Redesigning a helical minibinder against a Frankiaceae GAF domain protein

Target, a GAF domain protein from Frankiaceae: MTYDPGDVAAEIVLALRLRLDADRVTLRLDTPGMNFPCAAESTAPGVRAMTTDNSLDQRGAATAQWIMATRQVLVQPDLTAVDPAPPQPLMDVYGVRAQMLAPVVVADVVTGWLSAHSLRPRPWTEDDAATIKAAATVTAQRIDEVRAGPGYTRWLA

Starting binder, 82 residues: SKEEKKKLVDEAKKEAFDVLIEGLEIGDIDPEEARVLREVLKILNEDGDNLSDEEIKKLRKDLKEMKKILKRLRRKKRRRRR

Predicted structure:
């Protein structure tokens, strides 16, 4: 009846990408000794994957710091002139032009976030933001349920 | 109309996503059920404009029944106390 934790993450990012009709969805989780590595990713056909790219300073990113401070969904319909600014490679290397970030909050700690990307400017609706928020809430709940057990390490992959 | 079809397809996508995410939340969704919902989302996303209104309405009816079942289970909050 229940999924392996890695399968849950894969299902969430895939379902979210399809629901939003987004170009990419990623889940990043805080992992000791690493800089918020990508735990799961779903890309539309032809879209470059980010899973193995650890060169972006995720912890130092103004966007990540914003969601850690506010615990709110960040909605950025056009990245060319925004505050907080995303890491420059997001636009320059990956072509992202719009995004949403939803914090995954476990035990009052921002443990990670979901990101939805569009390669074109996109006026994300309130329903879009509520959708990624719901996915982040479920992600947080599933992580919280396995924290004390052997499954937690599999989320940190 | 094309706008009416787009709304119908989008509503079906929302309903399928809600069933899937709520099932994952309570931890009581069968992997085969999740696979079916994932395929429904793919079809709606990639080919929804080619489905008949009747096909979409039948799909939405089934999704609404699944959602009712999941809401009942969610209120009971089973399994985490065992």
């Amino acid at each position: 009846m229940t999924y392996d934790p890695g399968d849950v993450a894969a299902e969430i990012v895939l379902a979210l990408r399809l629901r939003l009709d987004a170009d990419r969805v990623t889940l990043r989780l805080d992992t000791p000794g690493m800089n918020f590595p990508c735990a799961a990713e779903s890309t539309a056909p032809g879209v470059r994957a980010m899973t193995t790219d650890n060169s972006l300073d995720q912890r130092g990113a103004a966007t990540a710091q914003w969601i850690m401070a506010t615990r709110q969904v960040l909605v950025q319909p056009d990245l060319t002139a925004v505050d907080p600014a995303p890491p420059q490679p997001l636009m320059d290397v990956y072509g992202v032009r719009a995004q949403m970030l939803a914090p995954v909050v476990v035990a009052d700690v921002v443990t990670g976030w979901l990101s939805a990307h569009s390669l074109r400017p996109r006026p994300w609706t309130e329903d879009d933001a509520a959708t990624i928020k719901a996915a982040a809430t479920v992600t947080a709940q599933r992580i919280d349920e396995v924290r004390a057990g052997p499954g937690y390490t599999r989320w940190l992959a | 109309s094309k706008e009416e079809k787009k709304k119908l397809v989008d509503e079906a996508k929302k309903e399928a996503f809600d069933v899937l995410i709520e099932g994952l939340e309570i931890g009581d969704i069968d992997p085969e059920e999740a696979r079916v919902l994932r395929e429904v989302l793919k079809i709606l996303n990639e080919d929804g404009d080619n489905l008949s209104d009747e096909e979409i309405k039948k799909l939405r009816k089934d999704l609404k029944e699944m959602k009712k079942i999941l809401k009942r289970l969610r209120r009971k909050k089973r399994r985490r106390r065992r």

The site was mostly helical, spanning target residues V8 to R19 and T131 to R142, with Y3 and D21 in loops. The binder's first helix laid F17 against target A15, L16, R19 and T131, and I21 against A135 and V138. Its second helix covered target Y3, E11, L14, A15 and L18. All structures and binding outcomes here were computed, not measured.

Each variant was built on and compared with the reference, the best design up to that point. Replacements always refer to the binder.

R38->L, in the second helix, ranked better and became the reference. Arginine had formed a salt bridge with target E11 and touched L14. Leucine gave up the bridge but still touched both residues and added A15, suggesting that nonpolar contact more than repaid the lost charge pair.

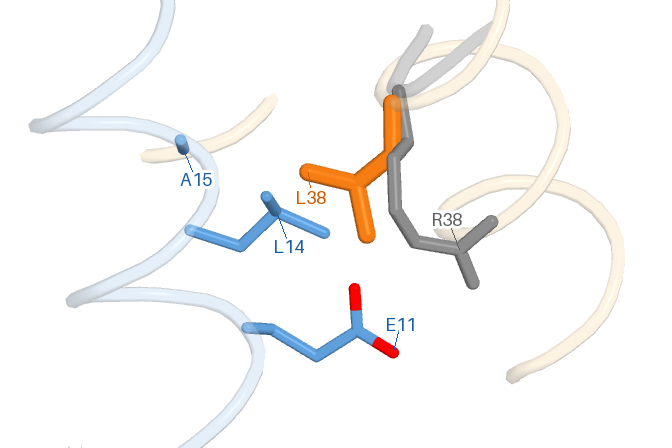
R38->L beside target E11, L14 and A15, with the old side chain gray, the new one orange and the target blue. Each close-up shows one of several predicted models, with close polar atoms joined by dashes; a bond that most other predictions lack is treated as absent in the text.

F17->V, I21->V, L38->M and L41->W together ranked far worse, and the binder could not be placed reliably. The valines shortened side chains facing target A15 and V138, while tryptophan added bulk near L18. Poorer packing was plausible, but no single replacement could be blamed.

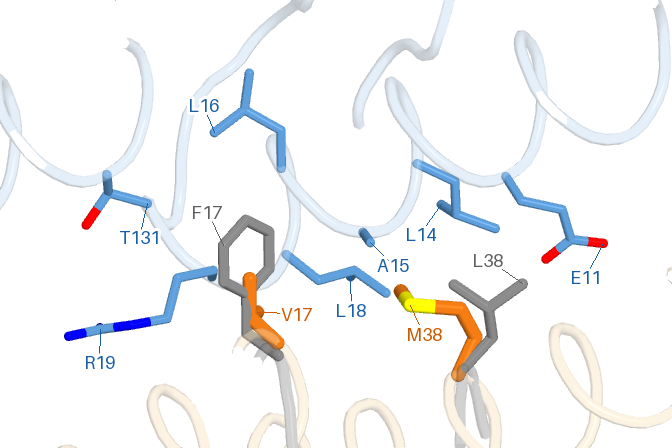
L38->M and F17->V, overlaid on the earlier pose, near target E11, L14, A15 and R19.

With K5->I in the first helix and K61->E in the third, predicted binding was stronger, and both were carried forward. Neither position touched the target consistently, before or after. Elsewhere, binder P31 gained target P5 and G6, and L38 reached Y3, while D10 lost its salt bridge to R19 and K13 its hydrogen bond to the L18 backbone. These contacts did not readily explain the gain.

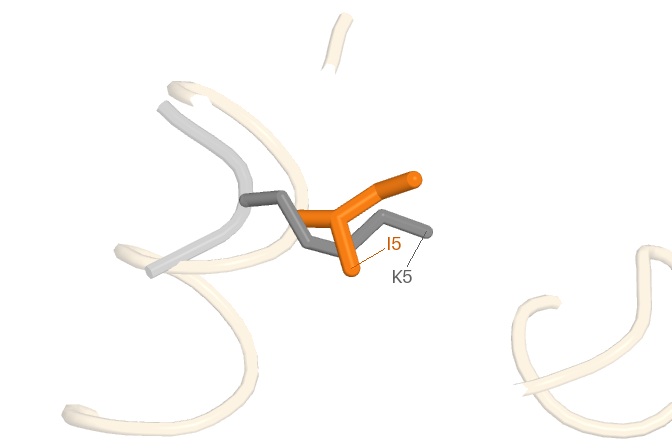
K5->I, with no target residue close enough to draw.

K42->L, in the second helix, made predicted binding far weaker, leaving no trustworthy model of the complex. The lysine had only grazed target L18, so its contacts did not account for so large a loss.

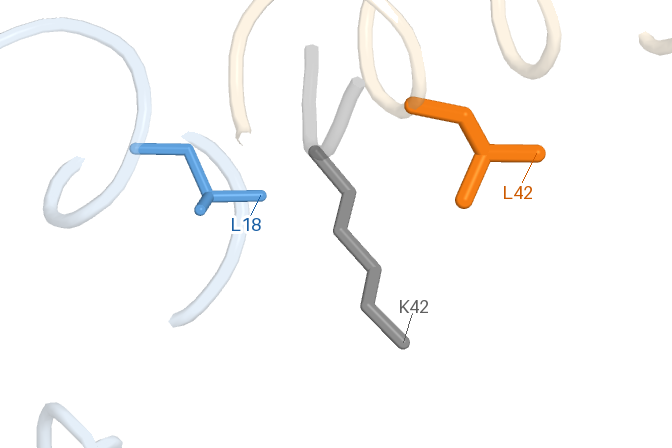
K42->L, overlaid on the earlier pose, beside target L18.

A variant combining F17->Y, R35->N, K42->L and N45->S ranked far worse and found no settled position. Binder N45 had hydrogen-bonded to target D21 and the L18 backbone, which shorter serine might not reach. But K42->L had been very costly alone, so little could be learned about the others.

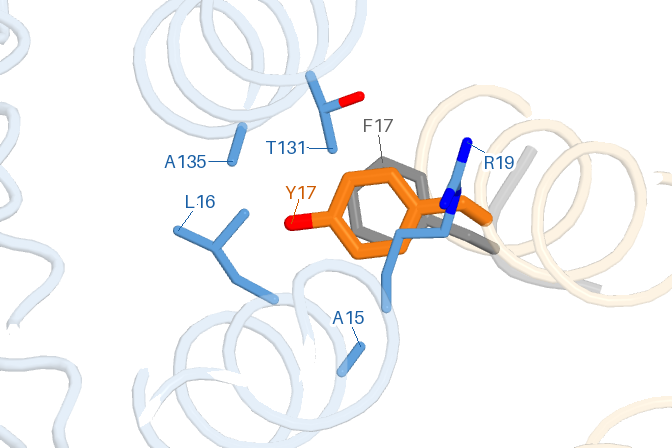
F17->Y, overlaid on the earlier pose, among target A15, L16, R19, T131 and A135.

For K13->R, I21->F, L24->S and P31->L, predicted binding was weaker. The binder moved, with arginine pairing with target D21 and phenylalanine spreading over I12, A135 and V138. However, position 24 lost its backbone hydrogen bond to target R142, position 31 left P5 and G6, and L38 left Y3 and L14. The losses apparently outweighed the new contacts.

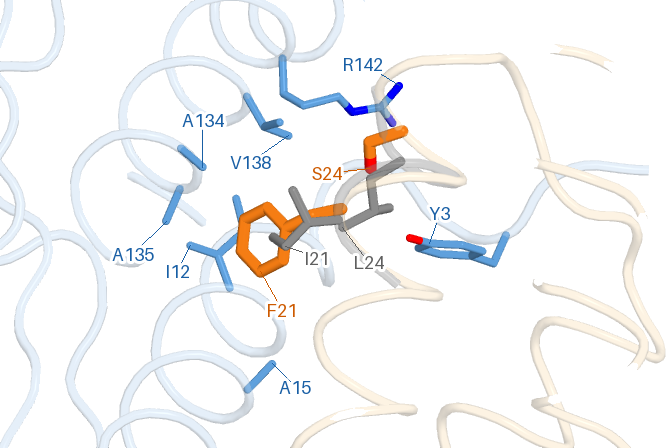
I21->F and L24->S near target I12, A135, V138 and R142.

F17->I alone ranked far worse. Isoleucine kept target A15 and R19 but lost L16 and T131, and the repositioned binder lost its hydrogen bond to R142. The ring had probably bridged the two target helices in a way that a shorter, branched side chain could not, however hydrophobic.

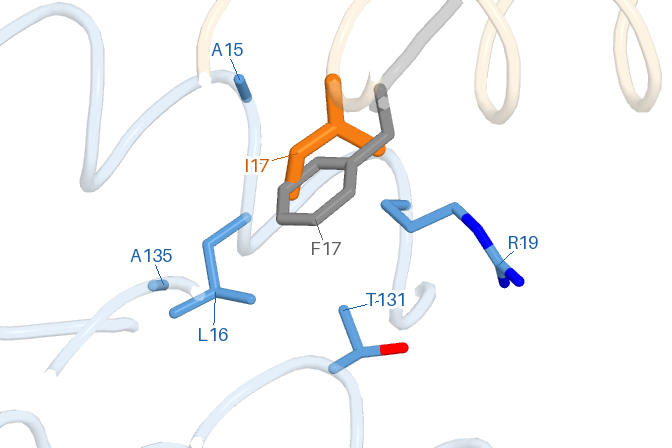
F17->I among target A15, L16, R19, T131 and A135.

Pairing K13->E with N45->K gave much weaker predicted binding. Glutamate hardly reached target R19, against which the old lysine had rested. The new lysine at 45 formed a salt bridge with target D21 but lacked asparagine's hydrogen bond to the L18 backbone. Complementary charges were evidently not enough, though either replacement could have caused the loss.

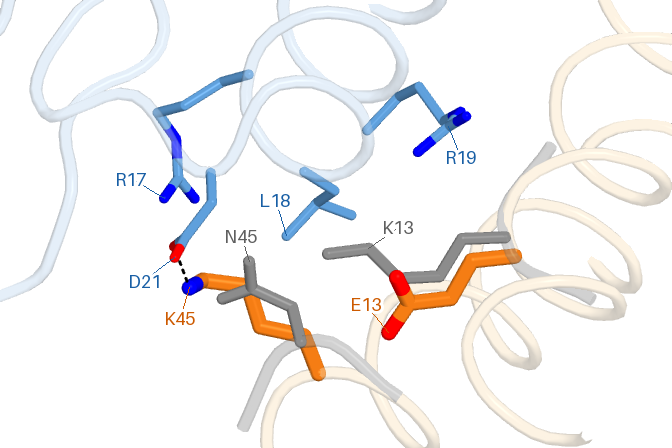
N45->K and K13->E near target R17, L18, R19 and D21.

K14->D with A34->R left the ranking about unchanged, and the reference stayed. Aspartate turned a packing contact with target R19 into a salt bridge, and arginine made another with E11, which alanine had only brushed. Such bridges may earn little at a surface where water competes, and binder P31 also lost target P5 and G6.

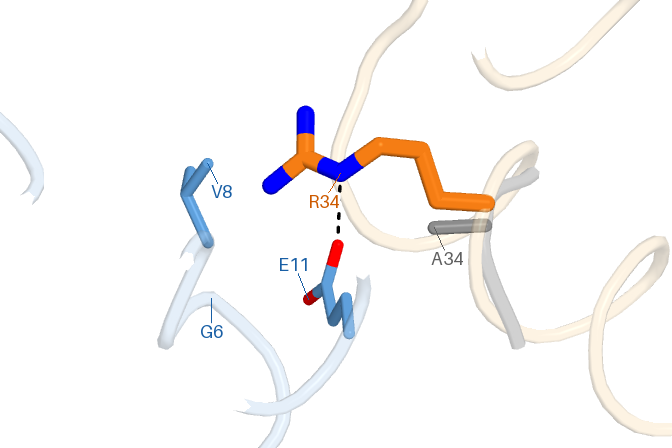
A34->R near target G6, V8 and E11.

The combination of K13->I, E25->R, R35->L and L41->I ranked far worse, with no dependable placement. It altered residues that had lain against target R19, V138, Q141, A15 and L18. With so much of the interface disturbed, the cause remained unclear.

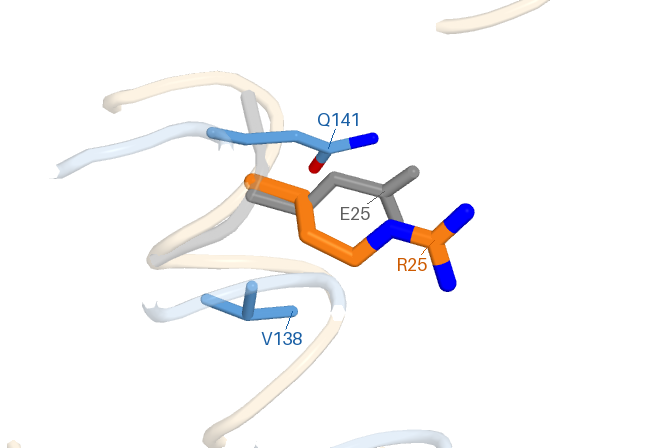
E25->R, overlaid on the earlier pose, beside target V138 and Q141.

After K13->W, K14->W, I21->N and K42->W, predicted binding was far weaker and the docking uncertain. Large rings replaced flexible lysines near target L18 and R19, and a polar amide replaced the isoleucine against V138. Crowding, lost nonpolar contact or the removal of K42 could each have contributed.

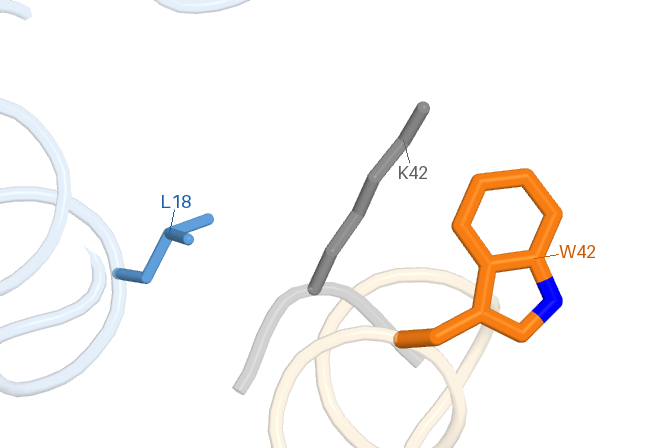
K42->W, overlaid on the earlier pose, beside target L18.

F17->D ranked far worse, and no convincing complex emerged. Although target R19 offered a possible charge partner, aspartate was probably too short and too polar to replace the ring against A15, L16 and T131.

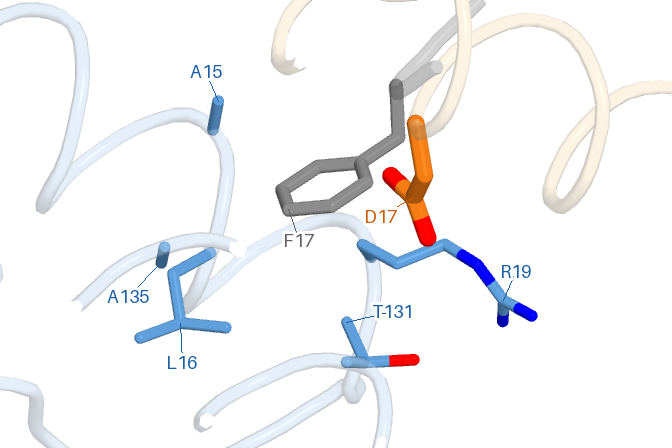
F17->D, overlaid on the earlier pose, among target A15, L16, R19, T131 and A135.

K14->F, L20->I, E25->H and L38->Y produced roughly the same predicted binding and were not kept. In a shifted arrangement, phenylalanine still lay against target R19, isoleucine met E11, and histidine hydrogen-bonded to Q141. Tyrosine only skimmed target E11, giving up leucine's contacts with Y3, L14 and A15. Gains and losses may have cancelled.

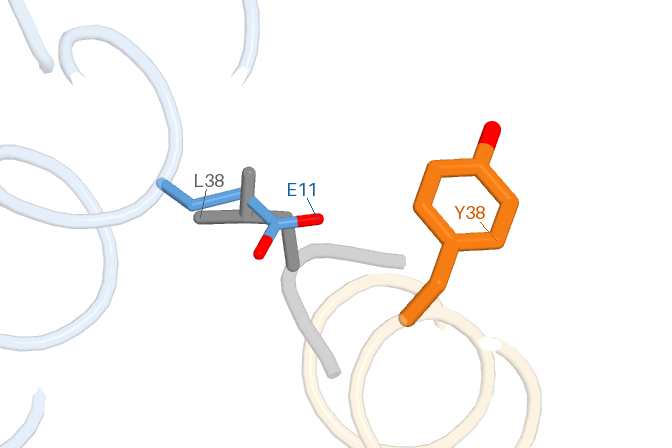
L38->Y beside target E11, with the old binder overlaid on the new pose.

R35->K, K76->I, R81->A and R82->Q also ranked level with the reference, which was retained. Position 35 lost a marginal contact with target Y3, and the others, at the binder's C-terminal end, never engaged the target consistently. That fitted the lack of effect.

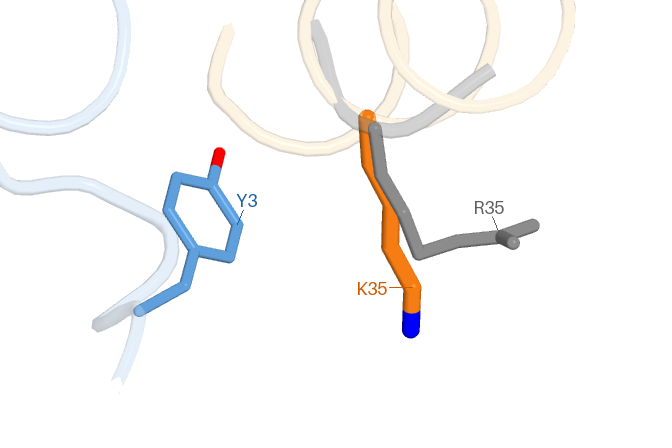
R35->K near target Y3.

With L20->A, P31->M, A34->F and L38->E, predicted binding was essentially unchanged, so the reference stood. Glutamate put a like charge beside target E11, and alanine only grazed A15. Possibly in compensation, phenylalanine settled against target Y3 and E11, methionine reached M1, and binder I29 made a backbone hydrogen bond with Y3. Leucine at 38 was thus dispensable in this setting.

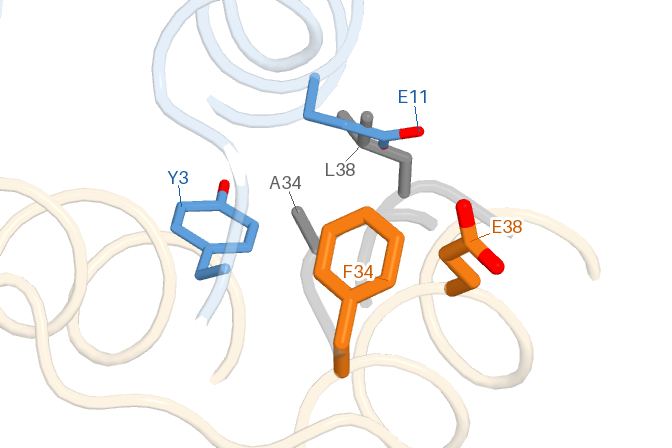
L38->E and A34->F near target Y3 and E11, with the old binder overlaid on the new pose.

K13->W, F17->N, P31->Q and N45->H ranked far worse, and the binder's position became unreliable. The variant removed both the ring against target A15 and L16 and the asparagine bonded to L18 and D21. Given the single replacements at 17, losing the ring may have sufficed.

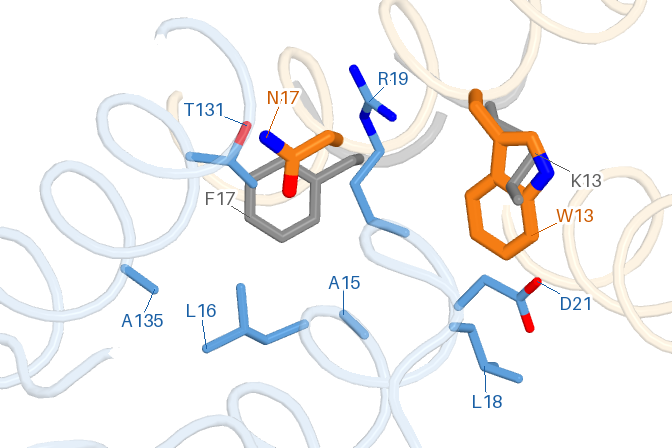
F17->N and K13->W, overlaid on the earlier pose, near target A15, L16, L18 and R19.

L24->V, E25->H, I29->L and A34->F gave stronger predicted binding and were adopted. The binder shifted, and position 24 traded its backbone hydrogen bond to target R142 for one to Q141, with valine nestling against V8, V138 and R142. Histidine hydrogen-bonded to target Q141, where glutamate had only rested, and phenylalanine covered Y3 and E11. Loop residue 29 still had no lasting contact. E25->H and A34->F had each appeared in neutral variants, so the gain could be credited only to the set.

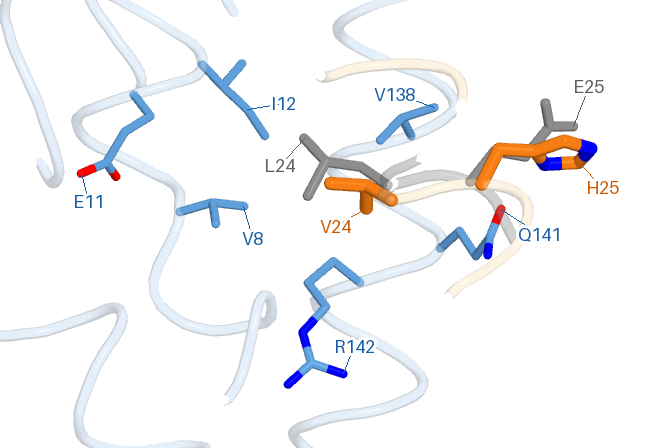
L24->V and E25->H near target V8, V138, Q141 and R142.

That variant was the best overall, ranking far better than the start with a confidently predicted interface. It carried K5->I, L24->V, E25->H, I29->L, A34->F, R38->L and K61->E.

Final binder: SKEEIKKLVDEAKKEAFDVLIEGVHIGDLDPEEFRVLLEVLKILNEDGDNLSDEEIKKLREDLKEMKKILKRLRRKKRRRRR

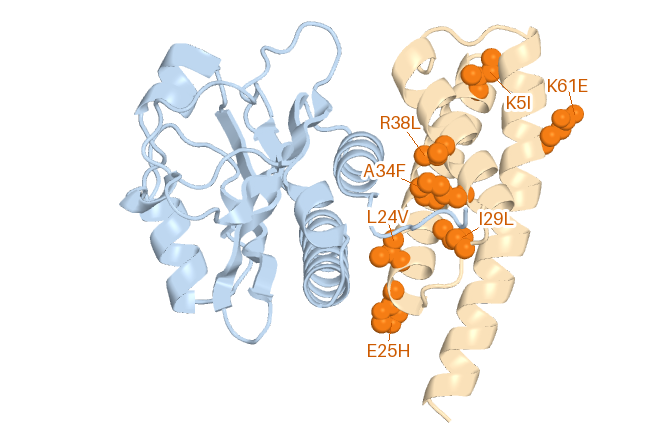
The final complex, with the target pale blue, the binder pale orange and side chains that differ from the start as orange spheres.

The predictions favored a largely nonpolar binder face with hydrogen bonds at its edges. The clearest preference was phenylalanine at binder position 17, against target A15, L16, R19, T131 and A135. Along the same helix, the best model used aliphatic L20, I21 and V24 to cover target V8, I12, A135 and V138, with H25 bonding to Q141. On the second helix it placed aromatic F34 against target Y3, L41 and L44 against L14, A15 and L18, and polar N45 within hydrogen-bonding reach of R17. Most of these were never tested singly. At 38, beside target E11, leucine was preferred to arginine, although other residues were tolerated in combinations.

The predictions argued against shrinking F17 and against replacing K42, despite its slight contact. They also gave no reason to chase salt bridges, since variants that added them to target E11, R19 or D21 never ranked better.